# Substitutions in a minibinder against a Steinernema dynein light chain

The target is a dynein light chain from the nematode Steinernema, or possibly one domain of that protein. The binder is a helical minibinder of 87 residues.

Target sequence: MADAHMSIVKSTLTPTQKSFAIQCASESLEMYANNKSQLYKRIAREFNDKFGSGWQCCSDSDVECDEAICLKMDSTNIVIFKRKK

Starting binder: SRVRKLVSVLKLLLEVILEYFAAVDKKAKKEGDKAMAKALKGYKKEYAVIKKNFDKTDKNGEFNSKIVQEFKKKIVTLVAATAKKLQ

The predicted pose of the binder on its target:
């Protein structure tokens, strides 16, 4: 019997950023399970509010950035990354 | 299920708390901060109790909505407390 599962696929973030990403993704998934656009927008907003500007969130696991975390909940990819410059 | 999703999230947060402990320990030793080291010892004791009870609940299949929310509160509180020590 398959269990629901959140996992960290890869990460270069600090423990503080990582824990916030996990909590923020969990909360946002509860709010916007059926609205991926709002899901990613909320996560990016929360990251920018907490850690300063330049953070984005999307589904593309192939993003090449120095500062990123890729989370997966079931079939949903959540990639939080900081744009260079 | 929603309960099982939250259990998975809490498992990840428990792993991150161990990363916090390593970072706080390193900072306390570098700065000679005896109060931080004492606080860390207390947090590690809290973690051990939470982790033991969490793992027992998971093994016995006893999670429900009420129980998982009780663990969430304890775990998130511990995350916040240990993160504050790094700042």
């Amino acid at each position: 019997m398959a269990d629901a599962h959140m996992s960290i696929v890869k990460s270069t973030l600090t423990p503080t950023q990582k824990s916030f990403a996990i909590q923020c993704a969990s909360e946002s998934l509860e709010m916007y399970a059926n609205n991926k656009s709002q899901l990613y927008k909320r996560i990016a907003r929360e990251f920018n509010d907490k850690f300063g500007s330049g953070w984005q969130c999307c589904s593309d696991s192939d993003v090449e950035c120095d500062e990123a975390i890729c989370l997966k909940m079931d079939s949903t990819n959540i990639v939080i990354f900081k744009r260079k410059k | 299920s929603r309960v099982r999703k939250l259990v998975s999230v809490l498992k990840l947060l428990l792993e991150v708390i161990l990363e916090y402990f390593a970072a706080v320990d390193k900072k306390a030793k570098k700065e000679g901060d005896k109060a931080m080291a004492k606080a860390l010892k207390g947090y590690k004791k809290e973690y051990a109790v939470i982790k033991k009870n969490f793992d027992k609940t998971d093994k016995n299949g006893e999670f429900n909505s009420k129980i998982v929310q009780e663990f969430k509160k304890k775990i998130v509180t511990l995350v916040a407390a240990t993160a504050k020590k790094l700042q």

The site on the target combines a helical face (P15, T16, K18, S19, I22, Q23, S26 and E30) with strand residues M6, S7, I8 and M73 and loop residues A4, H5 and D74. The binder lays its first helix across this surface, with its third helix alongside.

All structures and effects on binding described here are inferred by computation, and none has been observed experimentally. Each round applies substitutions to the reference, the best design so far, and is compared with it.

## Round 1: R2K and L13I

With R2K and L13I, both in the binder's first helix, the modelled interaction gets much weaker. R2 forms a salt bridge with the target's E30, which lysine only grazes. L13 rests against the target's S19, I22 and Q23, whereas isoleucine keeps only I22. Binder E19 also loses the target's P15. Isoleucine branches closer to the backbone and may fit less well, but this round cannot separate the two substitutions.

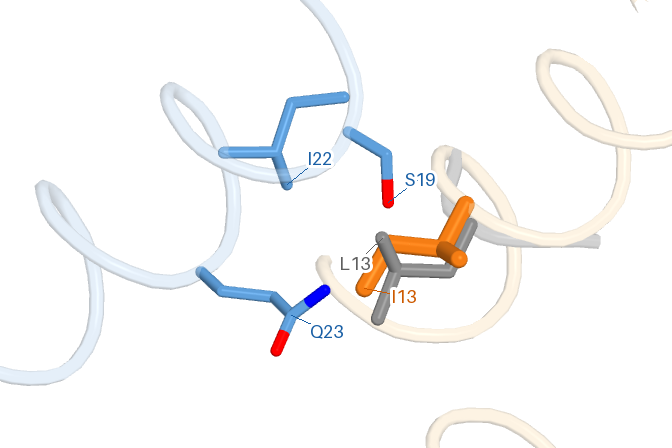
L13I beside the target's S19, I22 and Q23, with the old side chain gray, the new one orange and target residues blue. The close-ups each come from a single predicted structure, whose polar contacts are dashed; the text follows the consensus of the predictions, so the two can differ.

## Round 2: R2M, S8K and L86M

Combining R2M, S8K and L86M makes the modelled interaction far weaker, and no reliable pose emerges. Methionine lacks the charge that pairs R2 with the target's E30. Lysine replaces a small serine that sits against the target's H5 and hydrogen-bonds to the backbone of M6, so crowding is plausible. L86, in the binder's third helix, has no steady contact to lose.

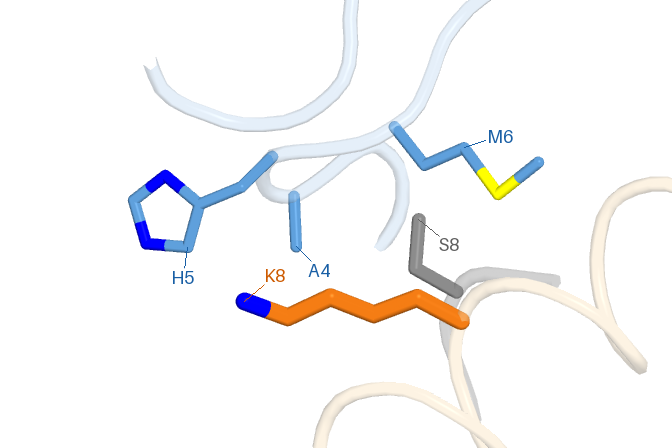
S8K with the target's A4, H5 and M6.

## Round 3: R2Y, K5Y and V16L

R2Y, K5Y and V16L leave the modelled interaction about the same. Y2 trades the salt bridge to the target's E30 for a hydrogen bond and packing. Y5 gives up lysine's salt bridge to the target's D74, keeps A4 and M73, reaches L29 and hydrogen-bonds to S26. L16 retains the target's K18 and S19 but loses P15.

The binder's third helix gains contacts, including a salt bridge from K72 to the target's E27, while binder S8 loses its hydrogen bond and L13 some packing. Gains and losses may cancel, and the starting design remains the reference.

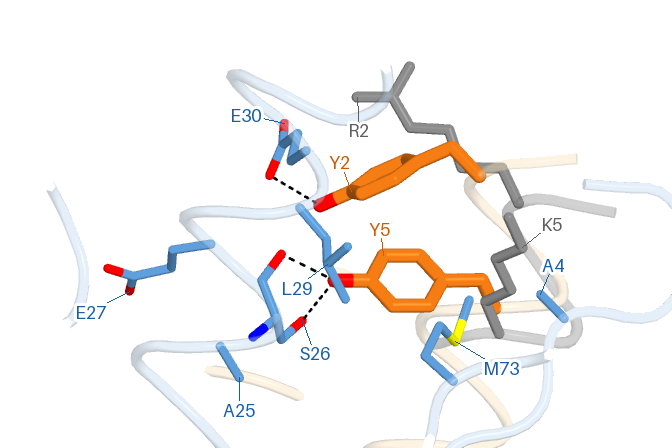
K5Y and R2Y among target residues including A4, S26, L29, E30 and M73.

## Round 4: V9F, L13K and L86H

The modelled interaction weakens sharply with V9F, L13K and L86H, and the binder's placement becomes uncertain. V9 lies against the target's M6 and S26, where a phenyl ring may be too bulky. K13 puts a charge where leucine covers the target's hydrophobic I22. Either could be responsible, while L86H alters a position with no steady contact.

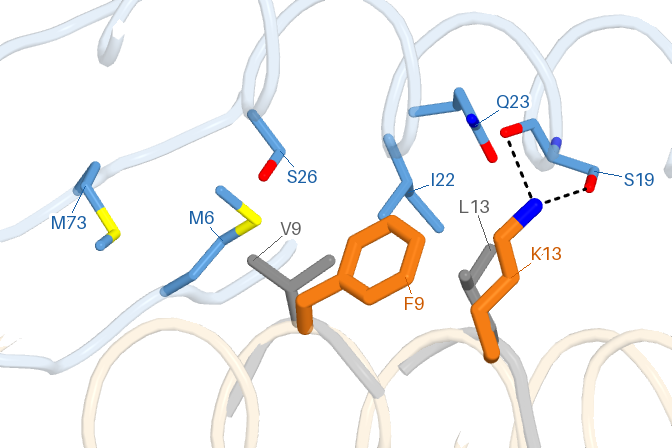
V9F and L13K with target residues including M6, I22, Q23 and S26.

## Round 5: E19G, F21H and E31L

E19G, F21H and E31L, all in the first helix, make the modelled interaction stronger. Glycine gives up E19's packing on the target's P15 and its salt bridge to K18. Positions 21 and 31 make no steady target contact before or after.

The binder settles differently: its V79 now meets the target's S19, and its A83 and L86 meet P15. Meanwhile binder L13 loses the target's S19 and Q23, and V16 loses P15. These exchanges do not clearly explain the gain, and no single substitution can be credited. All three enter the new reference.

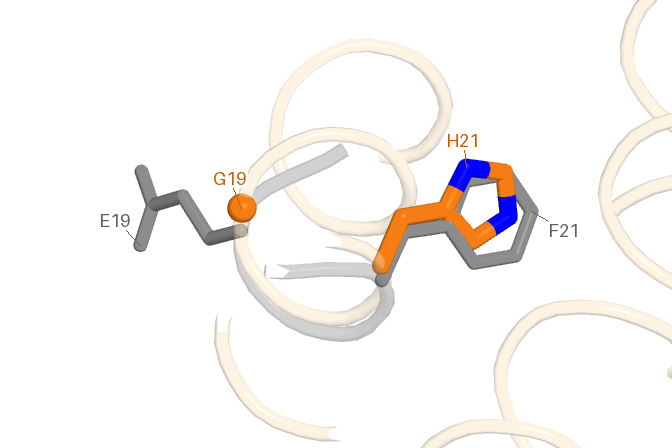
E19G and F21H, with the old binder laid onto the new pose and no target residue close enough to draw.

## Round 6: L12N

L12N alone leaves the modelled interaction far weaker, with no dependable pose. L12 bridges the target's strand and helix, touching M6, S7, I8 and I22. Asparagine is shorter and polar, and its amide probably finds few partners in this largely hydrophobic patch.

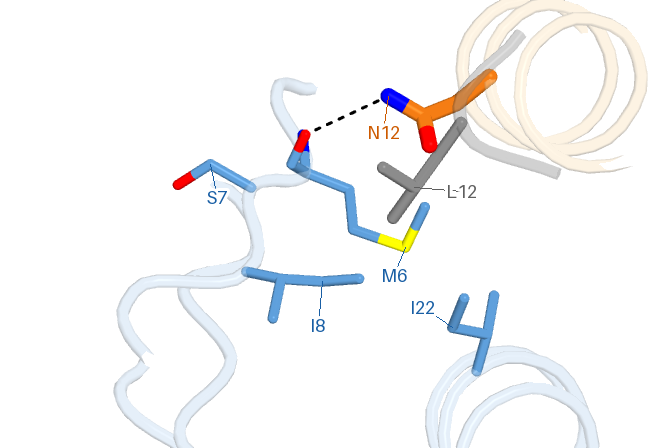
L12N with the target's M6, S7, I8 and I22.

## Round 7: R2E, Y20F and V76W

Under R2E, Y20F and V76W, the modelled interaction becomes much weaker. E2 hardly reaches the target's E30, which carries the same charge. F20 touches the target's P15 and S19 but lacks the hydroxyl that bonds Y20 to the P15 backbone. W76 contacts the target's Q23, as valine does. Binder R4 also loses its salt bridge to the target's D3, and binder V79 and A83 lose their packing. Charge repulsion is one possible cause among several.

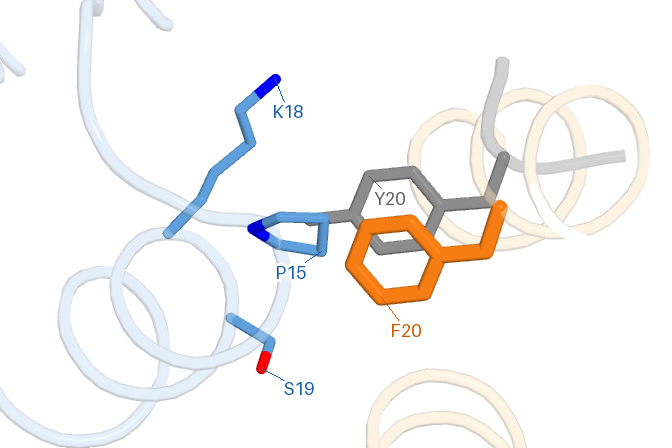
Y20F with the target's P15, K18 and S19.

## Round 8: L13N, V79T and L86M

L13N, V79T and L86M greatly weaken the modelled interaction, and the complex cannot be placed with confidence. In the reference, these binder positions touch the target's I22, S19 and P15, respectively. Asparagine and threonine make two nonpolar contact points more polar, which may cost packing, though the individual effects are unresolved.

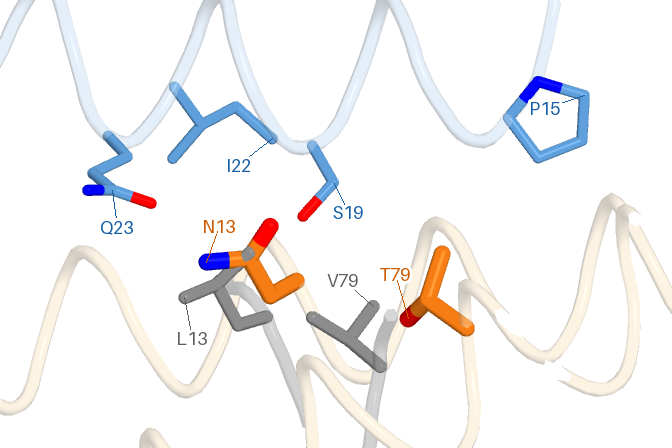
L13N and V79T with the target's P15, S19, I22 and Q23.

## Round 9: L13K

On its own, L13K makes the modelled interaction much weaker and leaves no trustworthy pose. Leucine's contact here is the target's I22, and burying a charge beside that side chain is likely to be costly. This substitution could by itself account for round 4, although the reference has since changed.

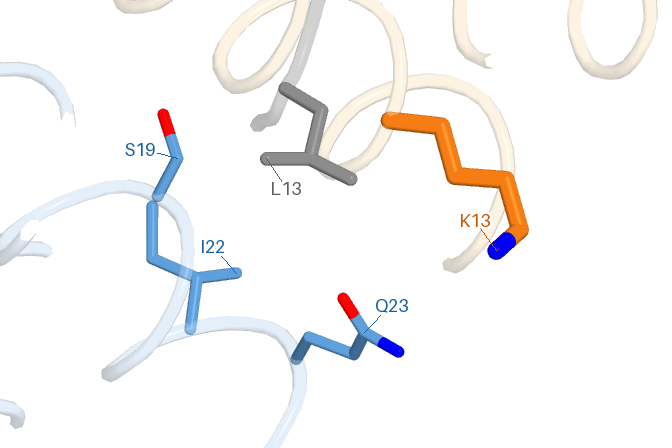
L13K with the target's S19, I22 and Q23.

## Round 10: R4V and Y20V

R4V with Y20V yields a far weaker modelled interaction and no settled pose. Valine cannot reproduce R4's salt bridge to the target's D3, or Y20's hydrogen bond to the backbone of the target's P15. It may also be too short to pack against that proline, and it generally favors helices poorly.

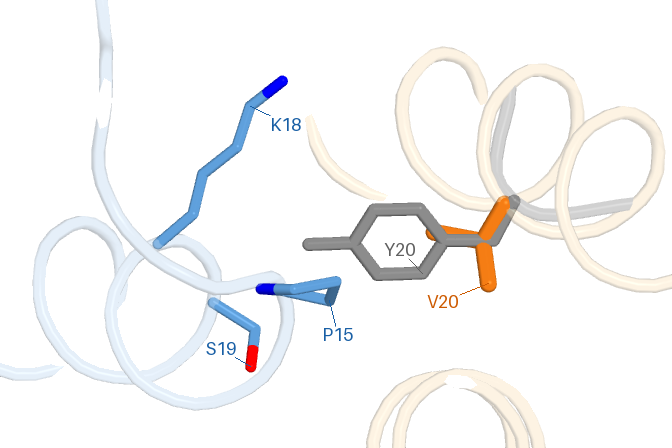
Y20V with the target's P15, K18 and S19, the variant laid onto the earlier design's pose.

## Round 11: S8Q

The modelled interaction gets much weaker with S8Q. In the reference, S8 hydrogen-bonds to the backbone of the target's A4 and M6 and lies against H5. Glutamine keeps only a packing contact with A4. Although also polar, it is probably too long to bond at such close range, which fits the result with lysine in round 2.

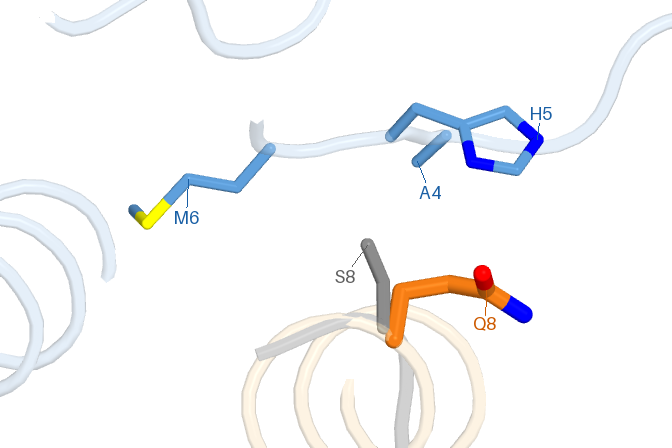
S8Q with the target's A4, H5 and M6.

## Round 12: Y20M

Y20M strengthens the modelled interaction. Methionine stays against the target's P15 but gives up tyrosine's backbone hydrogen bond, so that bond is dispensable. Binder L13 regains the target's S19 and Q23, and V16 gains K18, while the binder's V79, A83 and L86 lose their contacts. A flexible side chain may let the first helix seat more closely. M20 joins the reference.

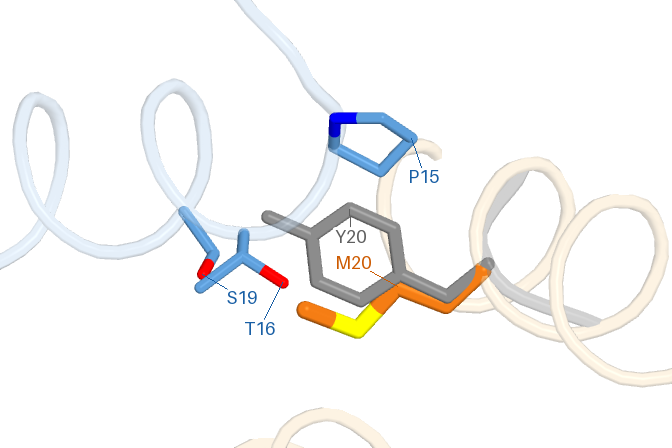
Y20M with the target's P15, T16 and S19, the old binder laid onto the new pose.

## Round 13: S1M, V16S and G19I

Together, S1M, V16S and G19I make the modelled interaction far weaker. V16 nestles among the target's P15, K18 and S19, whereas serine only brushes P15 and S19. I19 adds packing on that proline, M1 loses a faint contact with the target's A4, and binder R2 loses its salt bridge to E30. Reduced nonpolar bulk at position 16 is a plausible cause, but is not isolated.

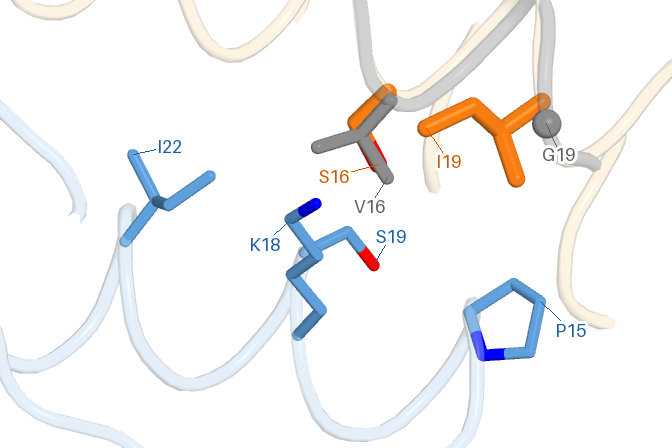
V16S and G19I with the target's P15, K18, S19 and I22.

## Round 14: V9L

V9L weakens the modelled interaction severely, leaving no credible pose. Valine fits against the target's M6 and S26, and leucine is just as nonpolar but reaches farther. Together with the phenylalanine in round 4, this suggests a space with little room to spare.

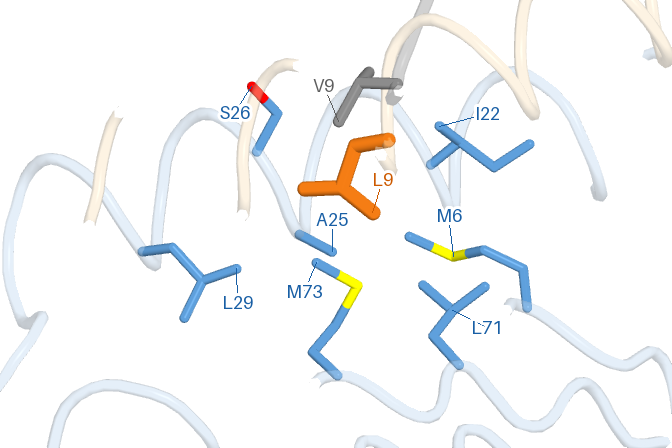
V9L among target residues including M6, I22, S26 and M73.

## Round 15: M20F, E46D and F63M

With M20F, E46D and F63M, the modelled interaction is much weaker. Phenylalanine touches the target's P15, as methionine does. Position 46 in the binder's second helix and position 63 in a loop have no steady target contact either way. The contacts do not explain the loss, which could involve the ring's rigidity or the binder's own fold.

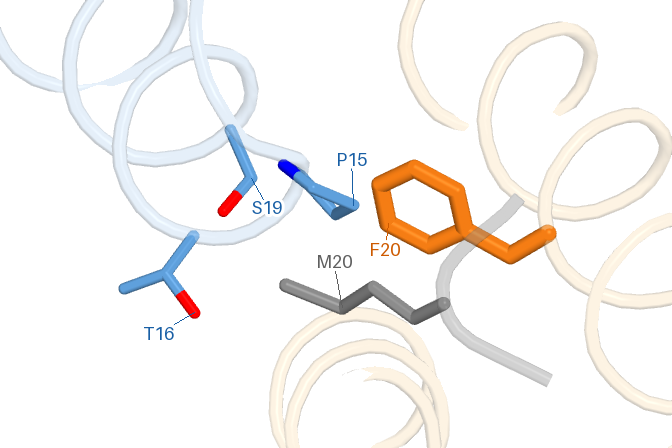
M20F with the target's P15, T16 and S19.

## Round 16: R4Q and Q87M

R4Q and Q87M give a weaker modelled interaction. Neutral glutamine loses R4's salt bridge to the target's D3 and only skims A4. Position 87, at the binder's C terminus, has no steady contact before or after. The lost charge pair is the likelier explanation, though it is not tested alone.

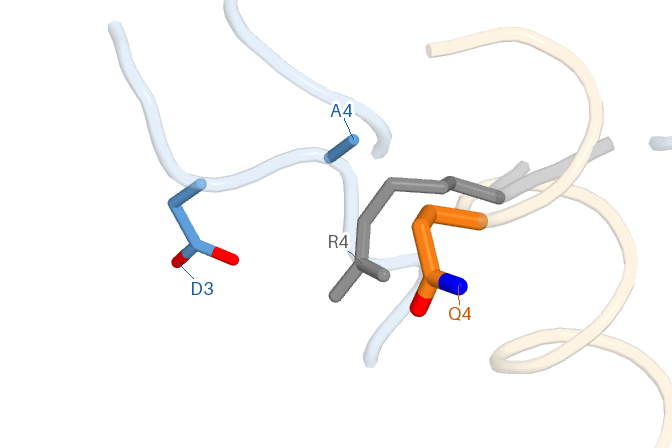
R4Q with the target's D3 and A4.

## Round 17: S1Y and L12M

The modelled interaction turns much weaker with S1Y and L12M. Y1 loses serine's faint contact with the target's A4. M12 keeps the target's M6, S7 and I22 but misses I8. Binder K5 and S8 gain packing on the target's M6, yet S8 loses its backbone hydrogen bond and its contact with H5, and R4 loses D3. Leucine's branched shape may help hold this end of the helix in register.

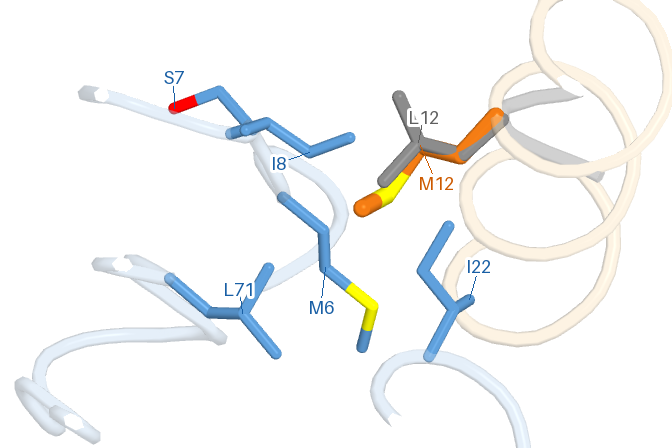
L12M with the target's M6, S7, I8, I22 and L71.

## Round 18: G19E and V76T

G19E and V76T produce a stronger modelled interaction. Where glycine scarcely reaches the target's P15, glutamate packs against P15 and K18 and forms a salt bridge with K18. Threonine, in the third helix, loosens the contact with the target's Q23. The restored glutamate is the more apparent source of the gain, hinting that round 5 may have improved despite its removal. Neither substitution is isolated, and both pass into the reference.

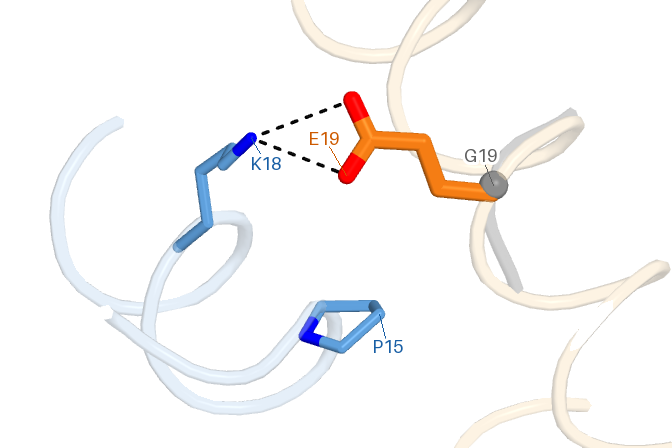
G19E with the target's P15 and K18.

## Round 19: R2K

R2K leaves the modelled interaction essentially unchanged, and the reference keeps arginine. Lysine makes no steady contact, so the salt bridge to the target's E30 appears dispensable here. This points toward L13I as the main problem in round 1, although the surrounding design differs.

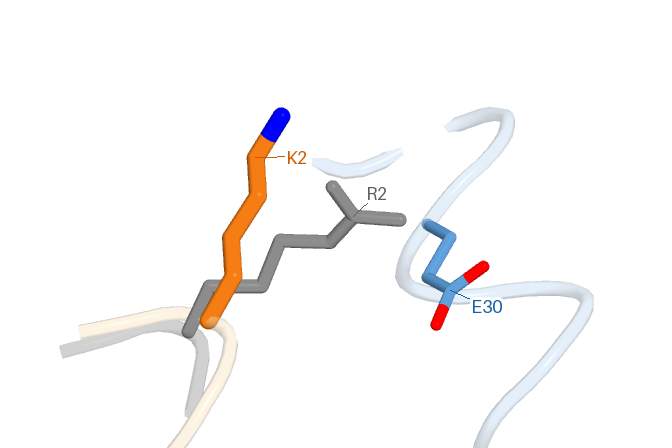
R2K with the target's E30.

## The resulting design

The best design is the reference from round 18. It carries Y20M, F21H, E31L and V76T, with position 19 back at its original glutamate. Its predicted pose is confident, and its modelled interaction is far stronger than that of the starting design.

Final binder: SRVRKLVSVLKLLLEVILEMHAAVDKKAKKLGDKAMAKALKGYKKEYAVIKKNFDKTDKNGEFNSKIVQEFKKKITTLVAATAKKLQ

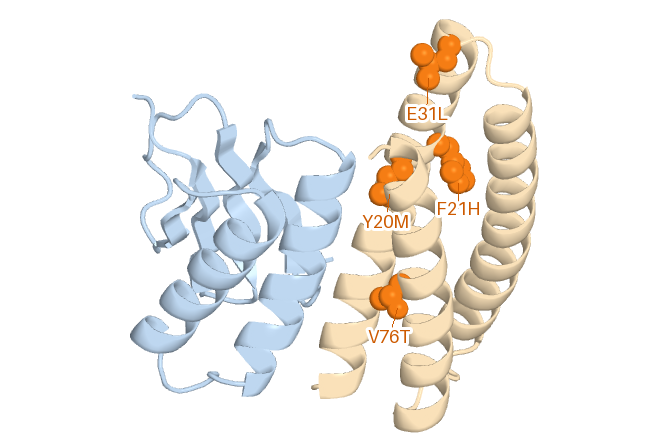
The whole final complex, with the target pale blue, the binder pale orange and side chains that differ from the start as orange spheres.

## What this target wants from a binder

The predictions favor a closely fitted first helix. Binder position 8 suits a small serine that bonds to the backbone of the target's M6, and position 9 a compact valine against M6 and S26. Leucine is favored at position 12, spanning the target's M6, I8 and I22, and at position 13, over S19, I22 and Q23. Longer side chains at 8 or 9, and polar ones at 12 or 13, are best avoided. Even conservative replacements in this core accompany large predicted losses.

Farther along, the predictions favor a nonpolar residue at binder position 16 and methionine at 20, both against the target's P15, with glutamate at 19 pairing with K18. Designs with phenylalanine or valine at 20 fare poorly, though always alongside other substitutions.

The binder's N-terminal end appears more adaptable. K5 rests on the target's M73, and R2's salt bridge to E30 can be lost without a clear predicted cost, though an acidic residue there looks unfavorable. Arginine seems worth keeping at position 4, even though its bridge to the target's D3 is not among the final contacts. Overall, the predictions favor preserving the fit of the core over adding contacts around it.